Side-chain replacements in a nanobody directed at a bacterial RNA-binding protein

The surface covered by this nanobody lies on an RNA-binding protein from a Eubacteriales bacterium. It comprises a largely nonpolar patch of strands, a neighbouring loop, and the end of a helix with the loop that follows it. No experiments are involved: all structures and binding effects are computational predictions.

Target sequence: MNEPAIGAICVSRAGRDKGRAFVIVGISDEQHVLLCDGETRKLSRPKKKKLMHCRVEPRRADEIGRRVTEEKPLLDADVKKALNALGYNVYSNN

Starting nanobody: DVQLQESGGGLVQAGGSLRLSCAASGSTGGVYIVGWWRQAPGKEREFVARIFGGISTYLADSVKGRFTISIDSAENTLALQMNRLKPEDTAVYYCFAVGDEKYWGQGTQVTVSS

The two are predicted to dock like this:
């Protein structure tokens, strides 16, 4: 079981976001996390989601996590690029 | 570029209340942290309160239970409601934002008389 932490990546199991990957940018309480993908859920309005509706991945966006923790400048594009570089949320030809 | 402009400072008696506002303009869509710091004469700048992602709030222990931080997203303004003010709350209050860079307002003076 991979531990939920700021900078961890999770894939949503449910709802409008099902199948999309996100960086955990905050921990709201023992059962909820704040999620951002730099696209549908931006840094300025992250999604609060139940941890049980997320699959926590072994891969992490550690640099994003560090910038959030340290309250440093950070762009939605940085979050999107970090996820895409690890193979998450990459376009398919539909 | 983000521009921040504070308002609402002034002179108030101990036990009174003030509401500070911070209007944000410019390229604000990327701002993900907003908050308040203060600086009393002869002291270092001190954290007061912040909101992360428009929803996660944190207040300094010295102001918990007395101050409330909020955002009016329709007006793109940040507010600090300050109740039960004490003389030690006297300071210049600075609005603060983080997005593509860190931004500071010019400050607004709050003076609490005994």
């Amino acid at each position: 079981m991979n531990e939920p932490a700021i900078g961890a990546i999770c894939v949503s199991r449910a709802g409008r976001d099902k199948g999309r990957a996100f960086v955990i940018v905050g921990i709201s309480d023992e059962q909820h996390v704040l999620l951002c993908d730099g696209e549908t859920r931006k840094l300025s309005r992250p999604k609060k989601k139940k941890l049980m509706h997320c699959r926590v991945e072994p891969r992490r966006a550690d640099e994003i996590g560090r910038r959030v923790t340290e309250e440093k400048p950070l762009l939605d594009a940085d979050v999107k690029k970090a996820l895409n570089a690890l193979g998450y949320n990459v376009y398919s030809n539909n | 570029d983000v521009q921040l402009q504070e308002s609402g400072g002034g002179l108030v008696q101990a036990g009174g209340s003030l509401r500070l506002s911070c209007a944000a303009s410019g390229s604000t869509g990327g701002v993900y942290i907003v908050g308040w710091w203060r600086q009393a004469p002869g002291k270092e700048r001190e954290f007061v309160a912040r909101i992360f992602g428009g929803i996660s709030t944190y207040l300094a222990d010295s102001v918990k239970g007395r101050f409330t931080i909020s955002i009016d997203s329709a007006e793109n303004t940040l507010a600090l409601q300050m109740n039960r003010l004490k003389p030690e709350d006297t300071a210049v209050y600075y609005c603060f934002a983080v997005g593509d860079e860190k931004y500071w307002g010019q400050g607004t003076q709050v003076t609490v008389s005994s």

Numbering is sequential along each chain, and residues belong to the binder unless assigned to the target. Initially, Y32 and I33 of CDR1 meet target L43, E71, K72 and L74. In CDR2, R50 forms a salt bridge with target E71, while F52 and I55 cover target V25, L34 and V68. CDR3 runs along target K72 to L74. Each variant is compared with the parent sequence, the best design so far.

Carrying G53S and K102S, the binder is predicted to be impaired in binding. S53 gains a hydrogen bond to the backbone of target L43 and meets target P46, but S102 gives up the lysine's packing against target P73. Added contacts evidently do not guarantee a net gain.

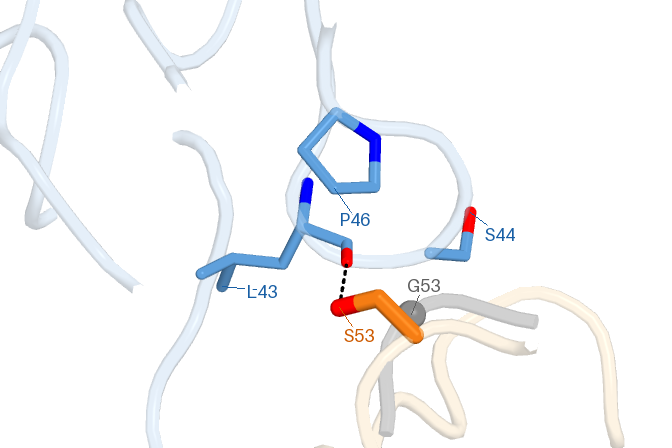
G53S beside target L43, S44 and P46, with the old side chain gray, the new one orange and target residues blue. Each close-up shows one of several predicted models, with close polar atoms joined by dashes; the text goes by what most predictions agree on, which may be fewer bonds.

The pair V98Y and D100T marks a large predicted regression. V98 lies against target K72 in the parent sequence, with D100 peripheral, whereas the variant cannot be placed reliably. The tyrosine may be too bulky, although its effect is not isolated.

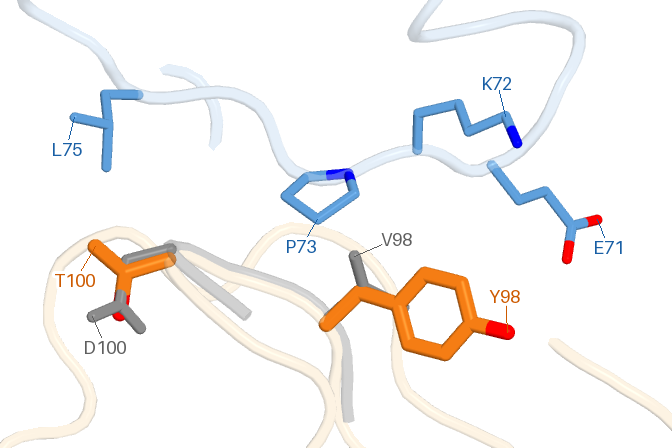
V98Y and D100T beside target E71, K72, P73 and L75.

Introducing Y32T brings a steep decline in predicted binding, and no dependable pose. The tyrosine spans target L43 and L74 and hydrogen-bonds to the backbone of target K72, a reach that threonine probably cannot match.

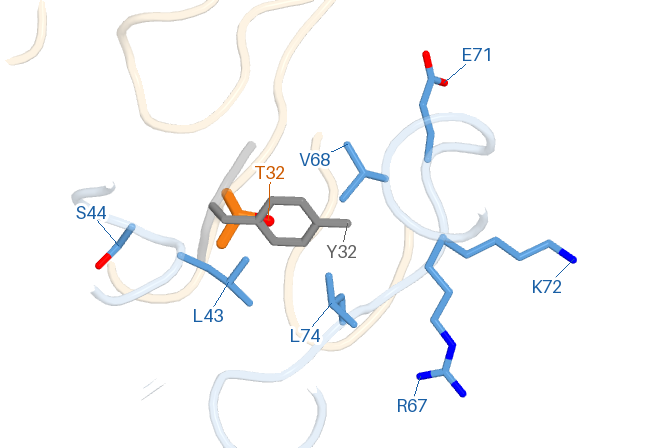
Y32T among target residues including L43, K72 and L74.

With G30M and K102E, modelled binding suffers severely and the pose is uncertain. G30 has no steady partner, while K102 rests on target P73. A carboxylate near target E71 could be repelled, but the methionine may also contribute.

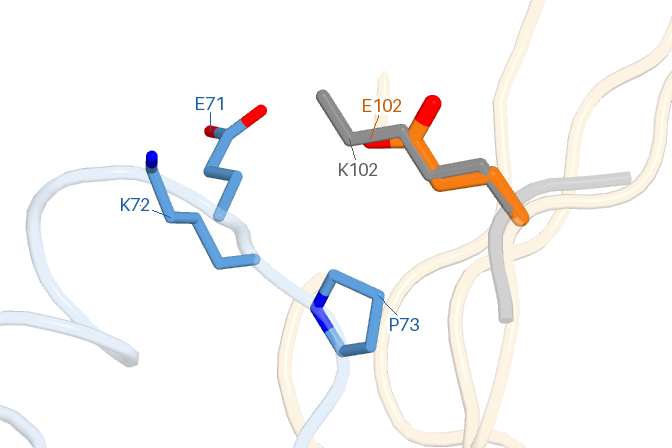
K102E laid onto the earlier pose, beside target E71, K72 and P73.

For the Y32A variant, predicted affinity declines sharply. Alanine still touches target L43 but loses target L74 and the hydrogen bond, and I33 and F52 also shed contacts. New bonds from W37 and K102 to target E71 do not compensate, suggesting that position 32 needs a large side chain.

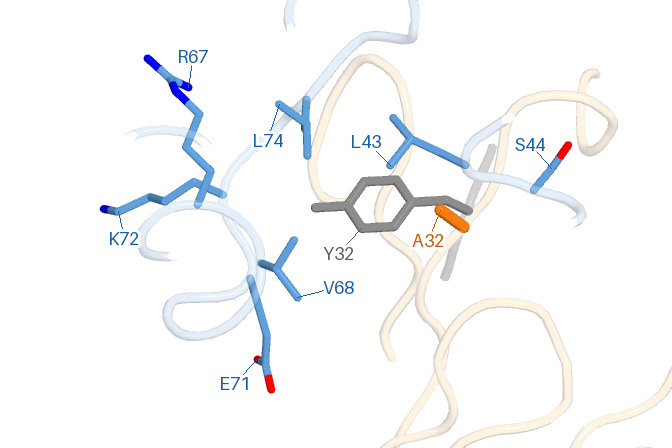
Y32A among target residues including L43, K72 and L74.

Carrying Y32E and R50K, the binder is expected to bind far less well, and has no reliable pose. Glutamate puts charge where a ring lay between target leucines, and lysine may reproduce the arginine's salt bridge to target E71 poorly. Either could be responsible.

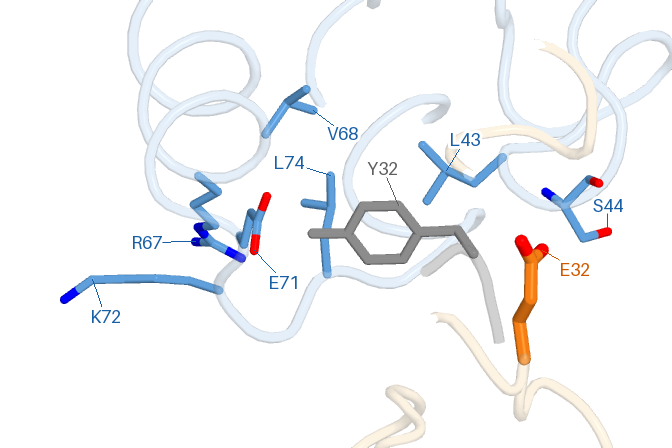
Y32E laid onto the earlier pose, near target L43, E71 and L74.

The replacement S56L is a predicted improvement and enters the parent sequence. Serine only grazes target L34, whereas leucine lies across target G26, S28 and L34. Exchanging a hydroxyl for a nonpolar group plausibly suits this strand surface.

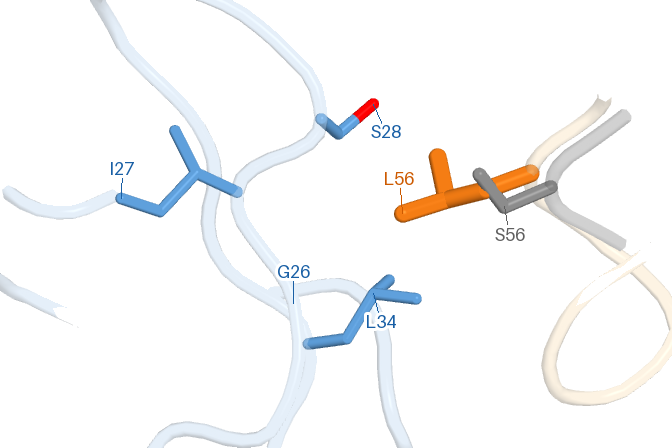
S56L beside target G26, I27, S28 and L34.

Introducing V31A with L56S lowers predicted binding. Position 31 remains marginal to target S44, while the restored serine gives up the strand contacts and I55 leaves target L34. This agrees with the preceding comparison of serine and leucine.

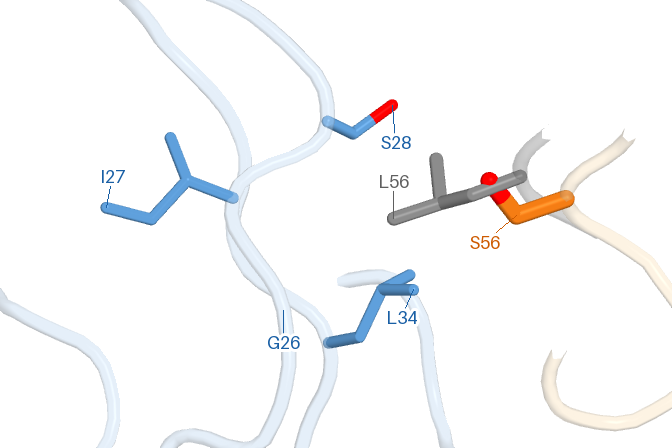
L56S beside target G26, I27, S28 and L34.

With F52I and G99P, computed binding suffers greatly. Isoleucine scarcely reaches target V25, L34 and V68, which the phenyl ring covers, while proline keeps the backbone hydrogen bond to target L74. Lost hydrophobic packing is a plausible cause, though proline may also strain CDR3.

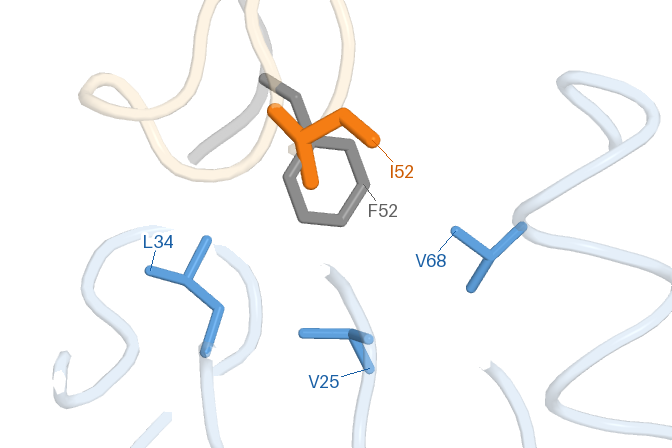
F52I beside target V25, L34 and V68.

For the L56H and E101I variant, predicted affinity declines. The more polar histidine keeps target L34 but loses target G26 and S28, and I55 also parts from target L34. Position 101 stays at the fringe of target P73, so the visible losses lie in CDR2.

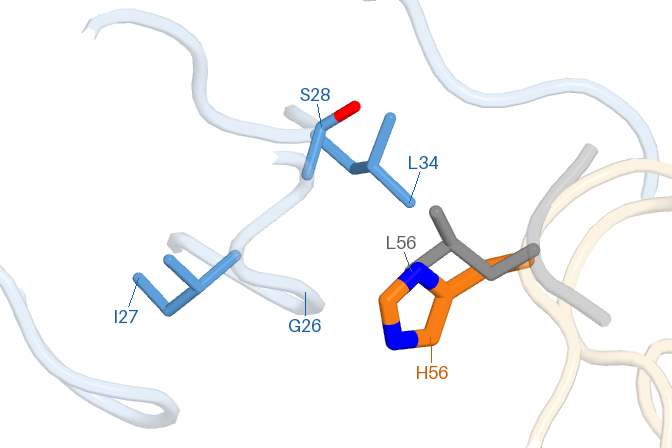
L56H beside target G26, I27, S28 and L34.

Carrying Y32F and I33M, the binder is improved in modelled binding, and both replacements are retained. F32 loses the hydrogen bond but keeps target L43 and L74 and adds target S44, so the hydroxyl appears dispensable. The longer, flexible M33 reaches target V68 as well as E71. Nearby, W37 and F96 engage target E71, and F52 trades target L34 for P46. Neither replacement can be credited alone.

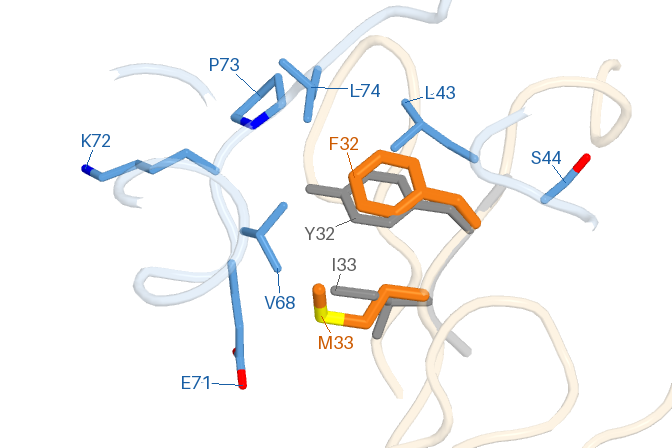
Y32F and I33M among target residues including L43, S44, V68, E71 and L74.

G99I is a predicted regression from this parent sequence. The backbone hydrogen bond to target L74 persists, and the contacts do not explain the loss.

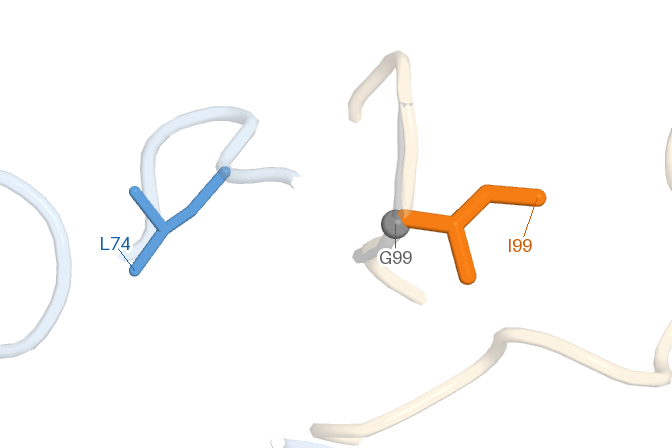
G99I beside target L74.

Introducing G53H and L56H produces a large decline in predicted binding, with a different pose. H56 meets target E71 instead of the strands, and H53, replacing a glycine that hardly makes contact, touches target L43 and hydrogen-bonds to the backbone of target L74. The original arrangement may not accommodate both rings.

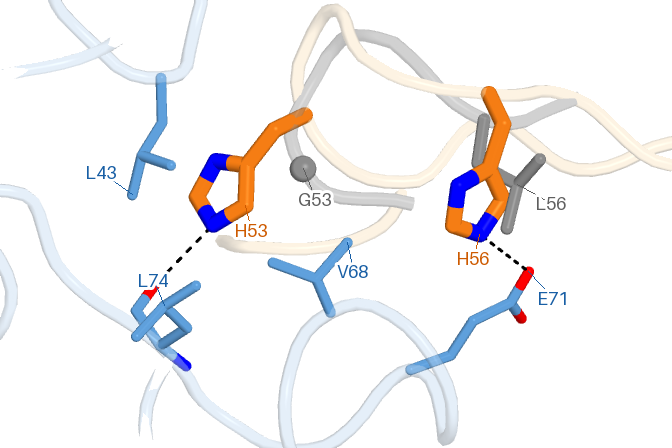
L56H and G53H, with the old binder laid onto the new pose, near target L43, V68, E71 and L74.

With Y58I and D100S, predicted binding improves, and both are carried forward. Position 58 has no steady target contact before or after, and position 100 only skirts target P73 to L75. The contacts leave this gain unexplained.

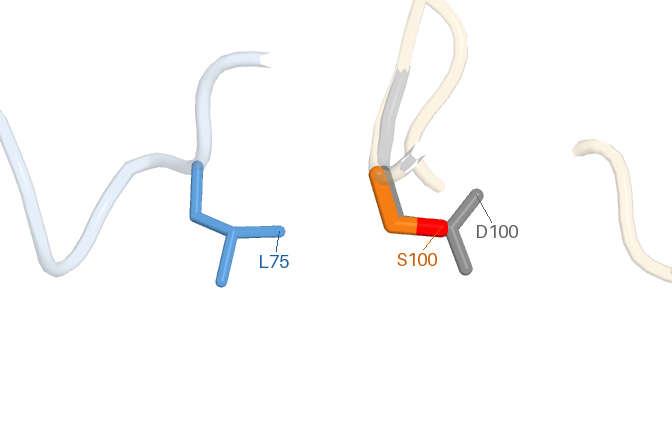
D100S beside target L75.

For the L56G variant, computed affinity holds about steady. Packing against target G26 and L34 is lost, but F52 gains target L43 and I55 gains target P46. CDR2 may compensate by adjusting, so leucine's bulk seems unnecessary in this background.

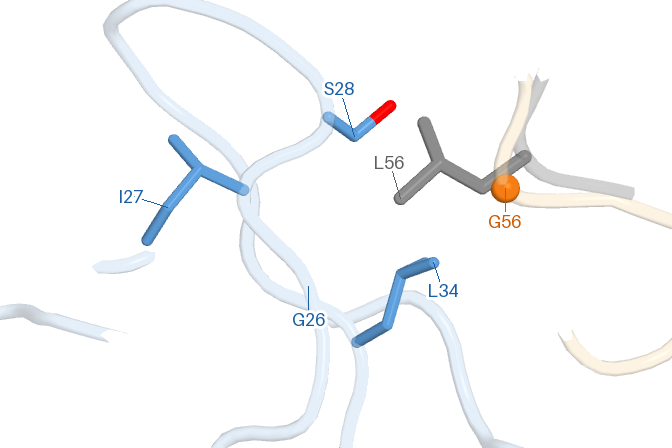
L56G beside target G26, I27, S28 and L34.

Carrying V98R, the binder is severely impaired in predicted binding. Valine now lies against target E71, yet the oppositely charged arginine yields no trustworthy pose. The site may lack room for a long, charged side chain.

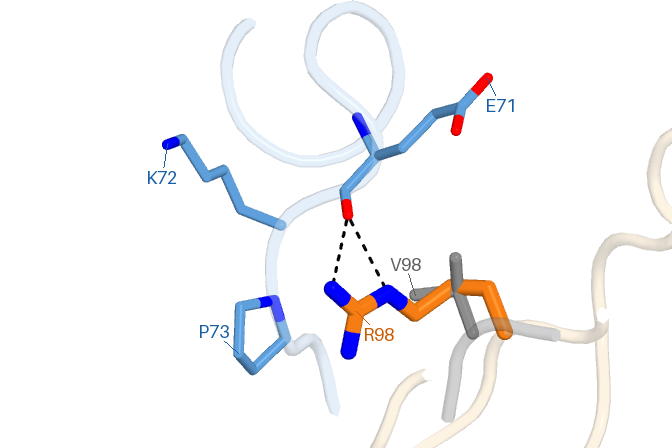
V98R beside target E71, K72 and P73.

The pair V98L and S100A brings essentially no predicted change and is not retained. Leucine extends the contact from target E71 to K72 and P73, while A100 stays peripheral. M33 loses target V68, which may offset the added packing.

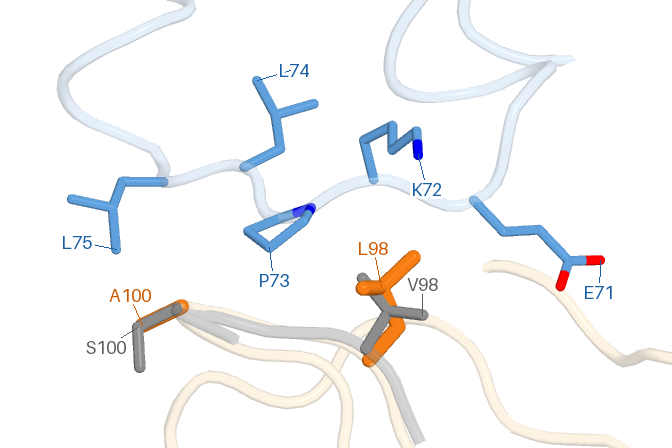
V98L and S100A beside target E71 to L75.

Introducing L56W gives no appreciable shift in predicted binding. Beyond leucine's contacts with target G26 and L34, tryptophan reaches target I6, I27 and S28. The strands evidently have room for a large ring without rewarding it, and leucine stays.

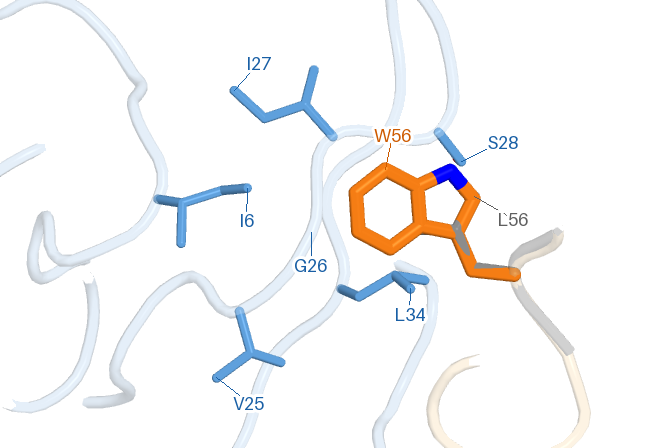
L56W beside target I6, V25 to S28, and L34.

The best design carries Y32F, I33M, S56L, Y58I and D100S. It is predicted to bind far better than the starting nanobody, with a confidently modelled interface.

Final sequence: DVQLQESGGGLVQAGGSLRLSCAASGSTGGVFMVGWWRQAPGKEREFVARIFGGILTILADSVKGRFTISIDSAENTLALQMNRLKPEDTAVYYCFAVGSEKYWGQGTQVTVSS

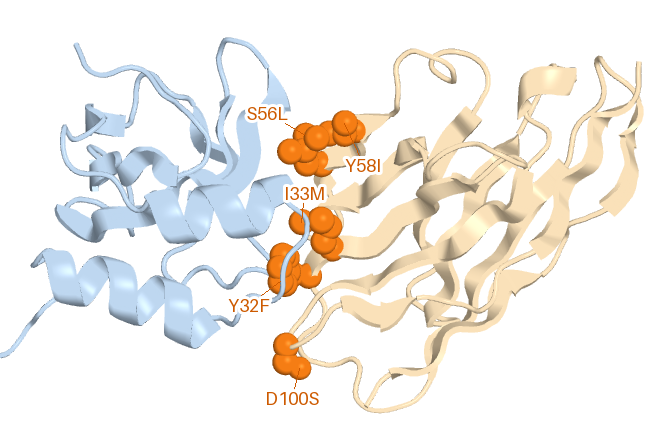
The final complex, with the target pale blue, the binder pale orange and side chains that differ from the start as orange spheres.

The predictions favor a binder that covers the target's nonpolar residues and surrounds target E71. An aromatic ring at position 32 spans target L43 and L74, accompanied by M33 against target V68 and E71. F52 covers target V25, P46 and V68, and I55 meets target L34. Target E71 receives salt bridges from R50 and K102, a hydrogen bond from W37, and packing from F96 and V98. Position 98 suits a moderate aliphatic side chain, and glycine is preferred at 99, whose backbone pairs with target L74. Position 56 is more permissive: leucine outperforms serine, but glycine and tryptophan do about as well as leucine.

The predictions disfavor small residues at 32, arginine at 98 and isoleucine at 99. On the weaker evidence of paired replacements, they also argue against glutamate at 32, histidine at 56, tyrosine at 98, and disturbing R50, F52, G53 or K102.